Student: The target is a metal-dependent hydrolase from Myxococcaceae, with this sequence: MHRSRAFASPLLTSLLLVATAPLAHASSTNAPSKGSPIRATSTARATKALPAIQVTWLGHAAFEVRSPGGTRLLIDPWLKENPSTPTAWKDLARFAQEKPAAILVTHAHGDHASDVPELARVTGALVVTTGEHLRAMKIPEPQQYSVNVGGGFLVGDIQVHAVPAMHSTEPGGRPLGYVLTFADGRSLYHTGDTWLFGDMSLIQELFHPDILLLATGGGRWAMGPDAAALAVRKYFRPSLIIPMHYGTFEPLSTEAQVRAAFQADRRVRFLTPGEQTAL

The starting design is a 92-residue minibinder: MSLEELEREIDRIYFRIEDILMQTFGGKEAGTKLGNAAHRAWKSFEKGEEVDEEELKEVEEAIEKARGHVEEEYVSLAERLVERLREYNRRR

Structure prediction before any mutation:
Amino acid sequence: MHRSRAFASPLLTSLLLVATAPLAHASSTNAPSKGSPIRATSTARATKALPAIQVTWLGHAAFEVRSPGGTRLLIDPWLKENPSTPTAWKDLARFAQEKPAAILVTHAHGDHASDVPELARVTGALVVTTGEHLRAMKIPEPQQYSVNVGGGFLVGDIQVHAVPAMHSTEPGGRPLGYVLTFADGRSLYHTGDTWLFGDMSLIQELFHPDILLLATGGGRWAMGPDAAALAVRKYFRPSLIIPMHYGTFEPLSTEAQVRAAFQADRRVRFLTPGEQTAL
Amino acid sequence: MSLEELEREIDRIYFRIEDILMQTFGGKEAGTKLGNAAHRAWKSFEKGEEVDEEELKEVEEAIEKARGHVEEEYVSLAERLVERLREYNRRR
């Protein structure tokens, strides 16, 4: 595939030395524009419904996401040995008939990545994660889509950005979260496994996630429910919060503990694994 | 060993089990069930309660289902946990 190649900068003959007026204050000293025209107009429309983003939680951190335009992604598809995954989804052969456009992997831990090599073989889909992790999984070269923290790319009609996560990964370079931006401007942030961290404010500033798929599992391994609730209050302004990564193992937080930590926050929605949810 | 030393050993054994459960991430389902049963029994101990014999039997059943399917060390740790928790019940 040729178009993934960055340009060679063909022409440095185009260097320009421009003595521009470096202190053109008129625009830069003004208040930052109040904002670009706001997309707030979309909800007043006929039938009043935005086209649905379809989300299926497959247990733990595993998700299938389908854009309104039909682009399908799998994220962290640990399924076969996942005790929270419904039986109908544990047979990976099903994905030969329902192929995702890509498989996104946040990091190398087996409760996220252990089925990825088999899914890659069954589906032929691109596998998106760090190059170090792709090589460790022995993903076939035509299916490798290497990214790093901060990288952005398009899959079908979904713009994807790899963002930081404060976790461990070995082998695998750096752990990632993923922000999906849909054609209508809505965005969904899958945190992967992470602690809360100050640069979450930059994720909010750059991407404004409307939907959080939020790790809440706690224990010795990641952000627990109280810390996750704090992260949302401090850094994000979502319309919807979907807790994940709880209850799969007994040492993790329970659904009841997650509910208690978020109290009566009406933005929180607990999904049932296997149920396709229109968002 | 003293009761205090027994309690510390119970914690050391359990946290090693927990490490294996979480570090193998998505290992065999039998290993996950073993780790979960061990966690439930250890939680009763952590609360200062007598560990119910039914909880210990659940760990033993999970041990037998995991044998041959997970690392031998993991099974051995779970067996030791049950032994130490029964000793704790007798001495507490």

How does it sit on the target?

Tutor: All the structures and outcomes here are computed predictions, with no affinity measurements behind them. The binder sets its first two helices and their connecting loop against target loops. On helix 1, Glu18 and Asp19 form salt bridges with target Arg220, to which the Phe15 backbone also hydrogen-bonds. Binder Leu21 and Met22 cover a hydrophobic patch made of the target's Trp221, Phe249, Pro251 and Leu252. In the binder's loop, Phe25 rests against target His109, Gly110 and Asp111.

On helix 2, the Glu29 backbone hydrogen-bonds to target Glu81, and Thr32 meets target Phe249. Binder Asn36, His39 and Arg40 gather around target Glu250.

Student: What happens with p.Glu18Arg, p.Lys28Tyr and p.Asn36Gln in the binder?

Tutor: That design scores far below the starting one, which remains our template, the best design so far. No reliable pose emerges, so only the old contacts offer clues. Arg18 would put a positive charge beside target Arg220, and the longer Gln36 might miss the hydrogen bond that Asn36 makes to the backbone of target Glu250. Lys28 had little contact to lose.

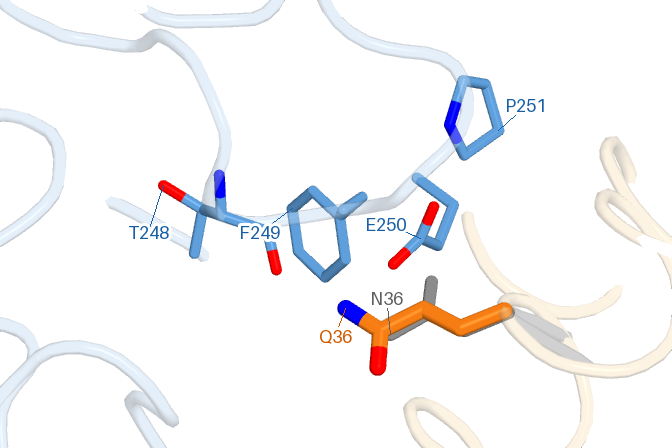
The replacement p.Asn36Gln is overlaid on the template's pose, with the old side chain gray, the new one orange, and target Thr248, Phe249, Glu250 and Pro251 blue. Each close-up shows one of several predicted models, with close polar atoms joined by dashes; a bond that most other predictions lack is treated as absent in the text.

Student: What about p.Phe25Tyr, p.Asn36Ser, p.Lys47Glu and p.Gly68Ser?

Tutor: This is a much poorer predicted binder, with no dependable placement. Serine may be too short to reach the target's Glu250 backbone, while Tyr25 adds a hydroxyl where phenylalanine lay near target Asp111. Binder Lys47 and Gly68 had no lasting contacts, though replacing them could affect the fold.

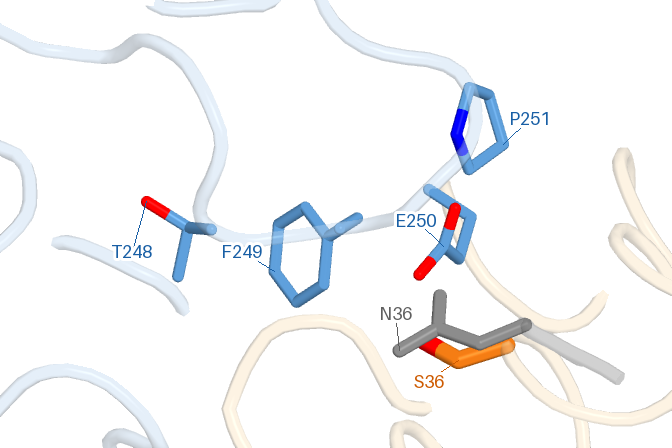
The replacement p.Asn36Ser is shown with target Thr248, Phe249, Glu250 and Pro251.

Student: And p.Asn36Phe alone?

Tutor: It is predicted to be severely damaging, and the pose becomes uncertain. Here the loss belongs to position 36. Asparagine's small amide both fits against target Glu250 and bonds to its backbone. A bulky phenyl ring cannot make that bond, which suggests that this spot needs a precise polar fit.

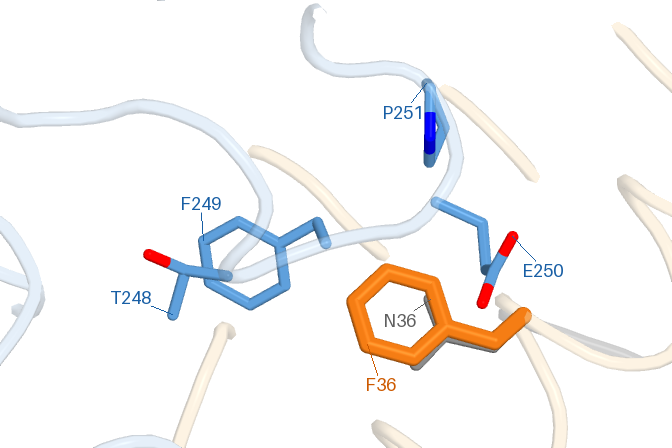
The replacement p.Asn36Phe is overlaid on the template's pose beside target Thr248, Phe249, Glu250 and Pro251.

Student: How does p.Lys28Leu fare?

Tutor: It is predicted to be tolerated, scoring level with the template, and is not kept. Lysine and leucine both merely graze target Glu81, so this loop residue's charge seems to contribute little here.

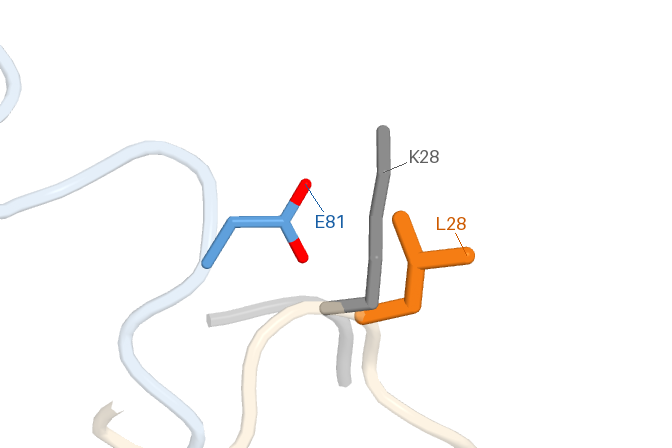
The replacement p.Lys28Leu is shown with target Glu81.

Student: What does p.Leu21Met do?

Tutor: The design scores about the same, and the template keeps leucine. Methionine lies against target Phe249 and Pro251 just as leucine does. Both are nonpolar and similar in size, which probably lets either cover those rings.

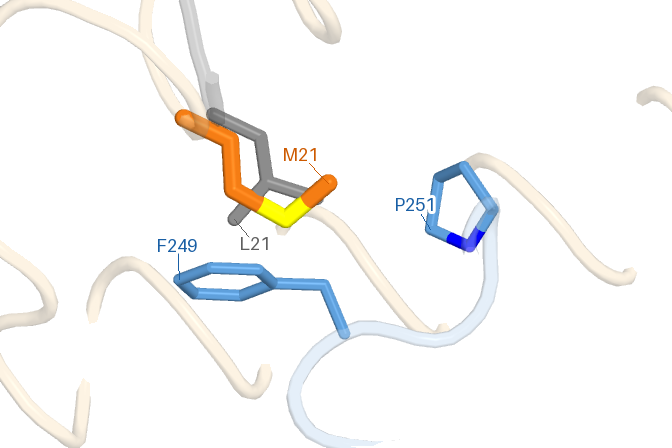
The replacement p.Leu21Met appears beside target Phe249 and Pro251.

Student: Suppose we combine p.Tyr14Phe, p.Phe15Met, p.Glu29Gln and p.Arg40Lys?

Tutor: Together they score far below the template, without a trustworthy pose. The old contacts don't readily explain it. Binder Tyr14 only brushed target Pro251, Phe15 and Glu29 bonded through their backbones, and lysine could in principle keep Arg40's salt bridge to target Glu250. Replacements that look conservative can still be costly.

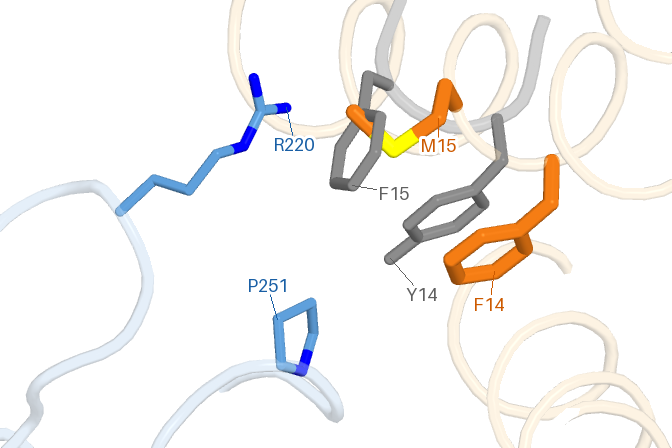
The replacements p.Phe15Met and p.Tyr14Phe are shown with target Arg220 and Pro251.

Student: What about p.His39Phe?

Tutor: This is a far better predicted binder, and it becomes the template. Phenylalanine lies against target Glu250 and Pro251, as histidine did, but its nonpolar ring probably suits the proline ring and glutamate's carbon chain better. Helix 1 also gains contacts: Phe15 now rests on target Arg220, and Glu18 hydrogen-bonds to target Trp221.

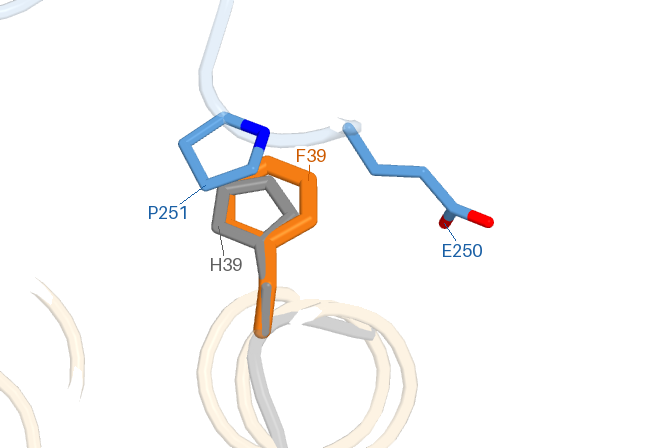
The replacement p.His39Phe is shown with target Glu250 and Pro251, with the earlier binder overlaid on the new pose.

Student: How about p.Glu18Ile, p.Lys28Ala, p.Phe39Ser and p.Arg91Ala?

Tutor: The set is predicted to be heavily damaging. The binder shifts, and Ile18 meets target Phe249 in place of glutamate's bonds to target Arg220 and Trp221. Ser39 gives up the packing on target Glu250 and Pro251 and only skims Glu81, while binder Phe15 loses target Arg220. These losses likely matter more than the alanines, which replace residues with little or no contact.

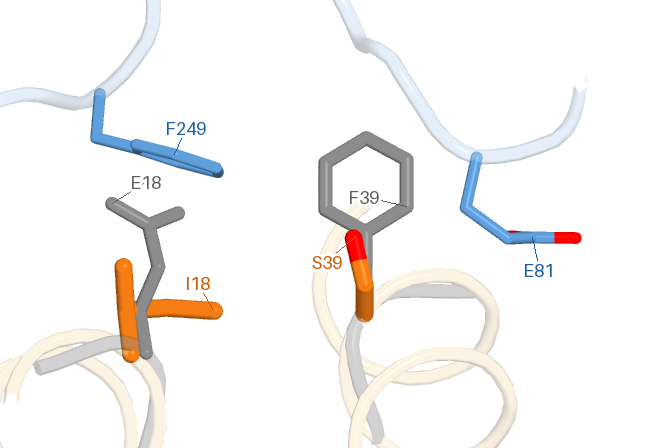
The replacements p.Glu18Ile and p.Phe39Ser are shown with target Glu81 and Phe249, with the earlier binder overlaid on the new pose.

Student: And p.Leu21Tyr, p.Met22Leu and p.Asn36Ile?

Tutor: That design scores far below the template and cannot be placed reliably. Tyrosine may crowd target Phe249 and Pro251, and branched leucine may fit less well than flexible methionine among target Trp221, Phe249 and Leu252. Isoleucine also lacks Asn36's amide, a loss that might suffice by itself.

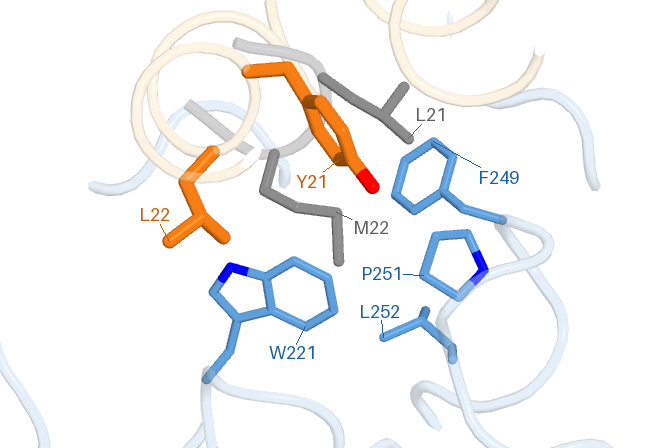
The replacements p.Met22Leu and p.Leu21Tyr appear with target Trp221, Phe249, Pro251 and Leu252.

Student: What comes of p.Phe15Tyr, p.Asp19His, p.Thr32Arg and p.Asn36Arg?

Tutor: They give a much poorer predicted binder, again with an uncertain pose. His19 removes a negative charge that paired with target Arg220. Long, charged arginines replace compact residues that fitted against target Phe249 and Glu250. Any of these could be responsible, as could the added hydroxyl of Tyr15.

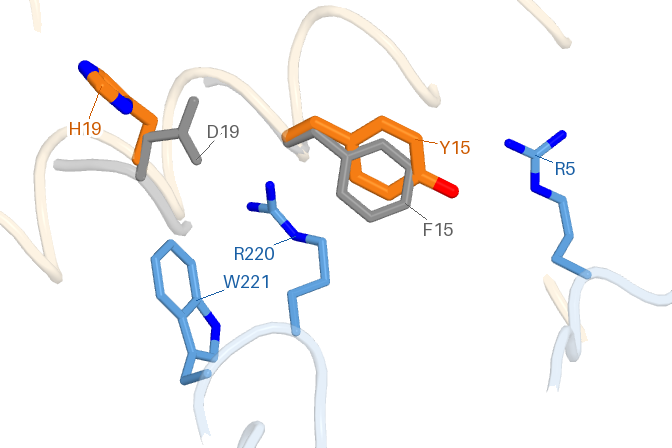
The replacements p.Phe15Tyr and p.Asp19His are overlaid on the template's pose near target Arg5, Arg220 and Trp221.

Student: What of p.Leu21His, p.Phe39Trp, p.Phe45Glu and p.Tyr88Gln?

Tutor: These are predicted to be very damaging, leaving no credible pose. His21 brings polarity to target Phe249 and Pro251, and tryptophan may be too large for Phe39's place. Binder Phe45 and Tyr88 had no persistent target contact, but trading their rings for polar groups could weaken the binder's fold.

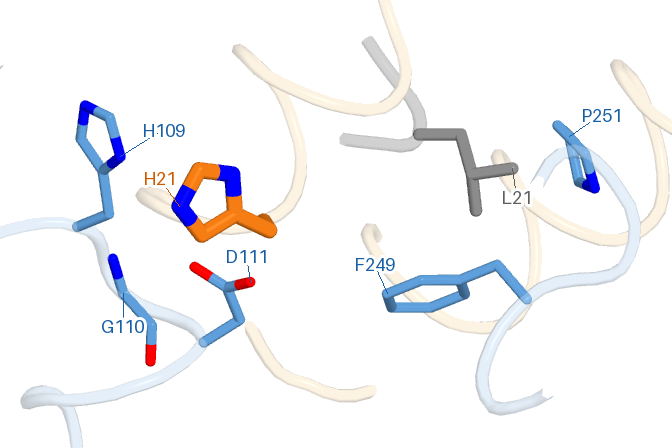
The replacement p.Leu21His is overlaid on the template's pose with target His109, Gly110, Asp111, Phe249 and Pro251.

Student: How do p.Glu7Asp, p.Glu29Arg, p.Asn36Thr and p.Arg91Ser fare?

Tutor: They score far below the template, with no settled placement. Binder Glu7 and Arg91 had no regular contact, and Glu29 only grazes target Glu81 in this template. Suspicion therefore falls on Thr36, whose short, branched side chain may not reproduce the bond to the target's Glu250 backbone.

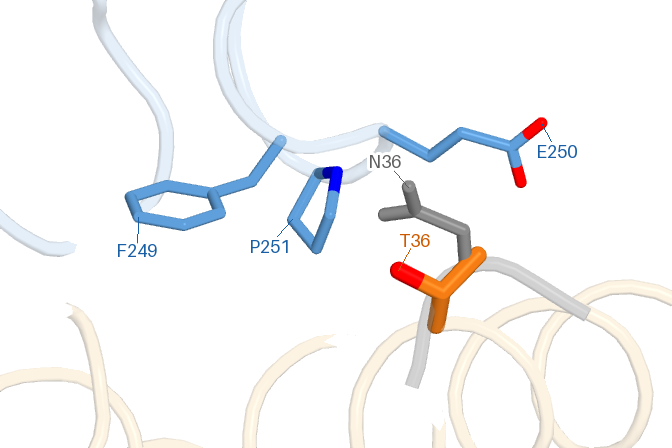
The replacement p.Asn36Thr is shown with target Phe249, Glu250 and Pro251.

Student: And p.Gln23Met by itself?

Tutor: It is predicted to be tolerated, with essentially no change, so the template stands. Neither side chain holds a contact with the target in this pose.

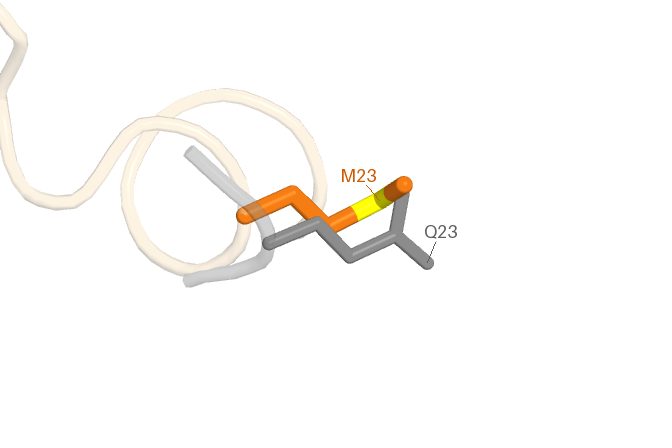
The replacement p.Gln23Met is shown, with no target residue near enough to draw.

Student: What if p.Gln23Met comes with p.Thr24Lys and p.Thr32Tyr?

Tutor: That design scores above the template and takes its place. Where Thr32 met target Phe249, the larger Tyr32 also reaches target Trp78 and Pro83 and hydrogen-bonds to the Glu81 backbone. An aromatic ring among those rings plausibly drives the gain, though no design isolates it. Met23 just brushes target His109, and Lys24 has no stable contact.

The pose shifts too. The backbones of binder Gly27 and Glu29 gain bonds to target Trp78 and Glu81, respectively, although Glu29 comes near Glu81's like charge. Binder Leu21 loses its packing, and Glu18 its bond to target Trp221.

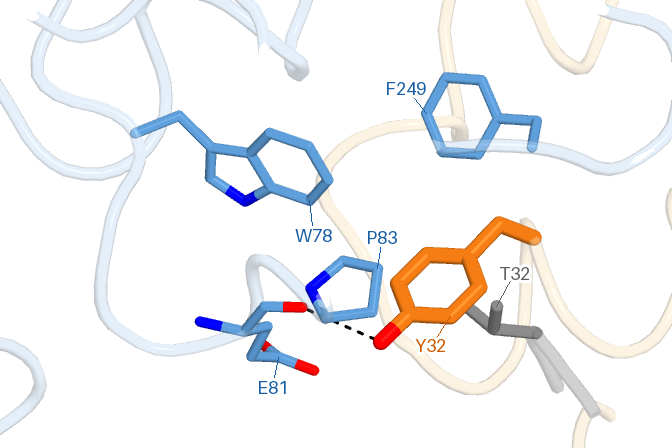
The replacement p.Thr32Tyr appears with target Trp78, Glu81, Pro83 and Phe249.

Student: What happens with p.Asp19Glu, p.Gly26Glu, p.Tyr32Arg and p.Arg40Lys?

Tutor: The result is a poorer predicted binder. Glu19 lies against target Trp221 but lacks aspartate's salt bridge to Arg220. Arg32 retains target Pro83 and Phe249, loses Trp78, and bonds to the backbone of Thr248 instead of Glu81. Lys40 preserves the bridge to target Glu250, and Glu26 scarcely reaches target Ser114. The losses at positions 19 and 32 may outweigh the contacts that binder Glu18 and Leu21 recover.

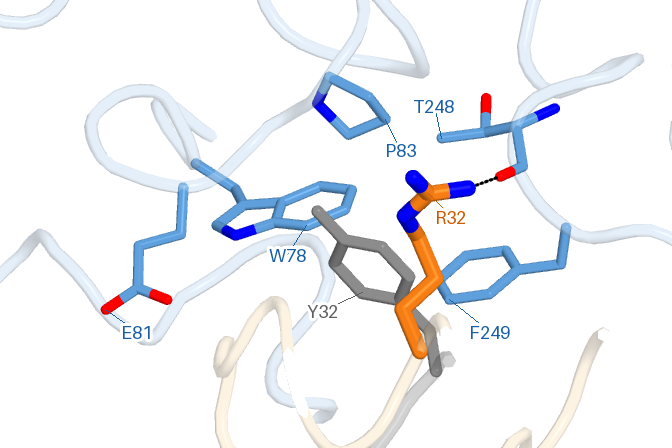
The replacement p.Tyr32Arg appears with target Trp78, Glu81, Pro83, Thr248 and Phe249.

Student: How about p.Ile20Leu, p.Phe25Asp, p.Gly27Ala and p.Glu55Leu?

Tutor: The combination is predicted to be advantageous, and all four enter the template. Ala27 keeps glycine's backbone bond to target Trp78 and, with its added methyl, nestles against target Gly110. Phe25 has already lost its contacts in the preceding template, and Asp25, Leu20 and Leu55 make no lasting ones.

Binder Leu21 returns to target Phe249 and Pro251, and Met23 settles against target His109, while Tyr32 loses its Trp78 packing and Glu81 bond on the target. A snugger fit around the loop may explain the gain, but no single replacement can claim it.

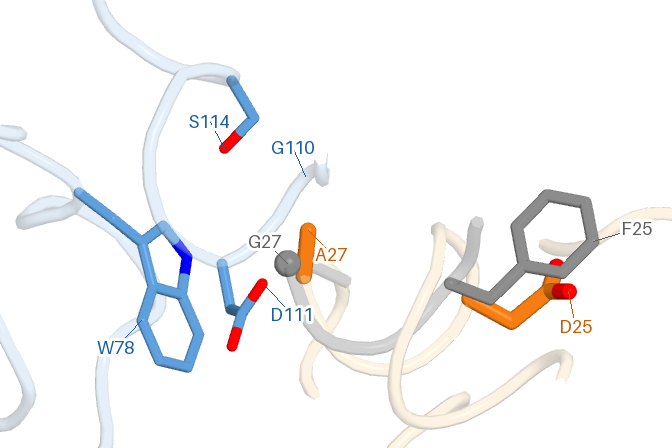
The replacements p.Gly27Ala and p.Phe25Asp are shown with target Trp78, Gly110, Asp111 and Ser114.

Student: And p.Phe15Leu, p.Glu18Ser, p.Glu29Ile and p.Asn36Arg?

Tutor: This design scores far below the template and lacks a convincing pose. Ser18 cannot form the salt bridge to target Arg220, and Leu15 removes the ring beside it. Ile29 could keep its backbone bond, but Arg36 discards the amide that held target Glu250. Two anchoring sites are probably disturbed at once.

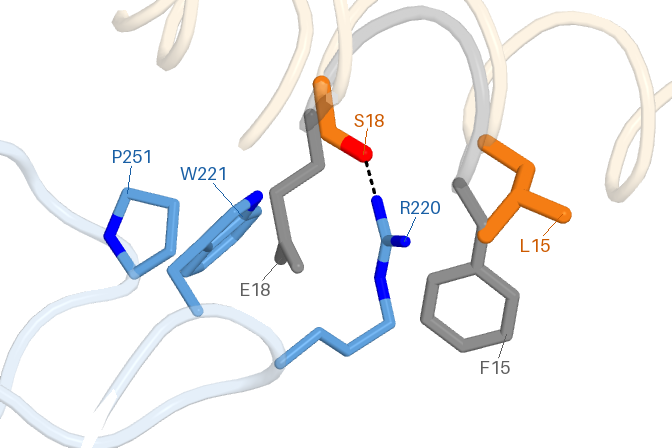
The replacements p.Glu18Ser and p.Phe15Leu appear with target Arg220, Trp221 and Pro251.

Student: Which design is best overall?

Tutor: The current template, a far better predicted binder than the start, with a confidently modelled interface. It carries p.Ile20Leu, p.Gln23Met, p.Thr24Lys, p.Phe25Asp, p.Gly27Ala, p.Thr32Tyr, p.His39Phe and p.Glu55Leu.

Its sequence is: MSLEELEREIDRIYFRIEDLLMMKDGAKEAGYKLGNAAFRAWKSFEKGEEVDEELLKEVEEAIEKARGHVEEEYVSLAERLVERLREYNRRR

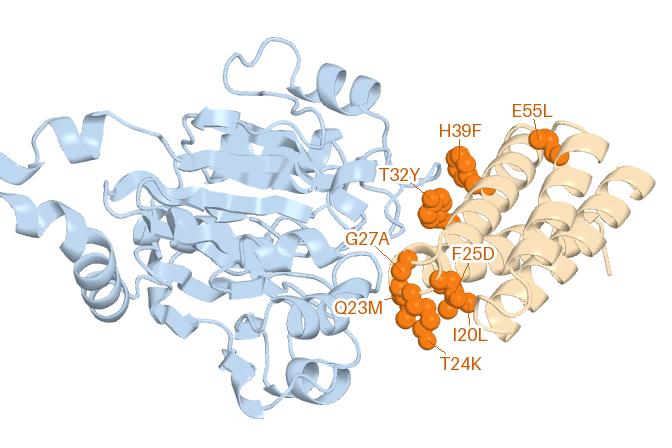
The whole final complex shows the target in pale blue and the binder in pale orange, with side chains that differ from the start as orange spheres.

Student: So what does this target want from a binder?

Tutor: On helix 2, the predictions favor Asn36 bonded to the target's Glu250 backbone, Arg40 paired with that glutamate, and Phe39 against target Pro251. Phe39 is the only gain traced to a single replacement. On helix 1, they favor acidic Glu18 and Asp19, with Phe15, around target Arg220, and nonpolar side chains at 21 and 22 over the target's Phe249 patch. Leucine or methionine serves at 21. Met23, Ala27 and Tyr32 extend the packing to target His109, Gly110 and Pro83, respectively, though their support comes only from combinations.

Above all, the predictions argue against replacing Asn36: every design that does so scores far below its template, although only phenylalanine is tested alone. More tentatively, they disfavor removing the acids facing target Arg220, or placing histidine or tyrosine at binder position 21, arginine at 32, or serine or tryptophan at 39.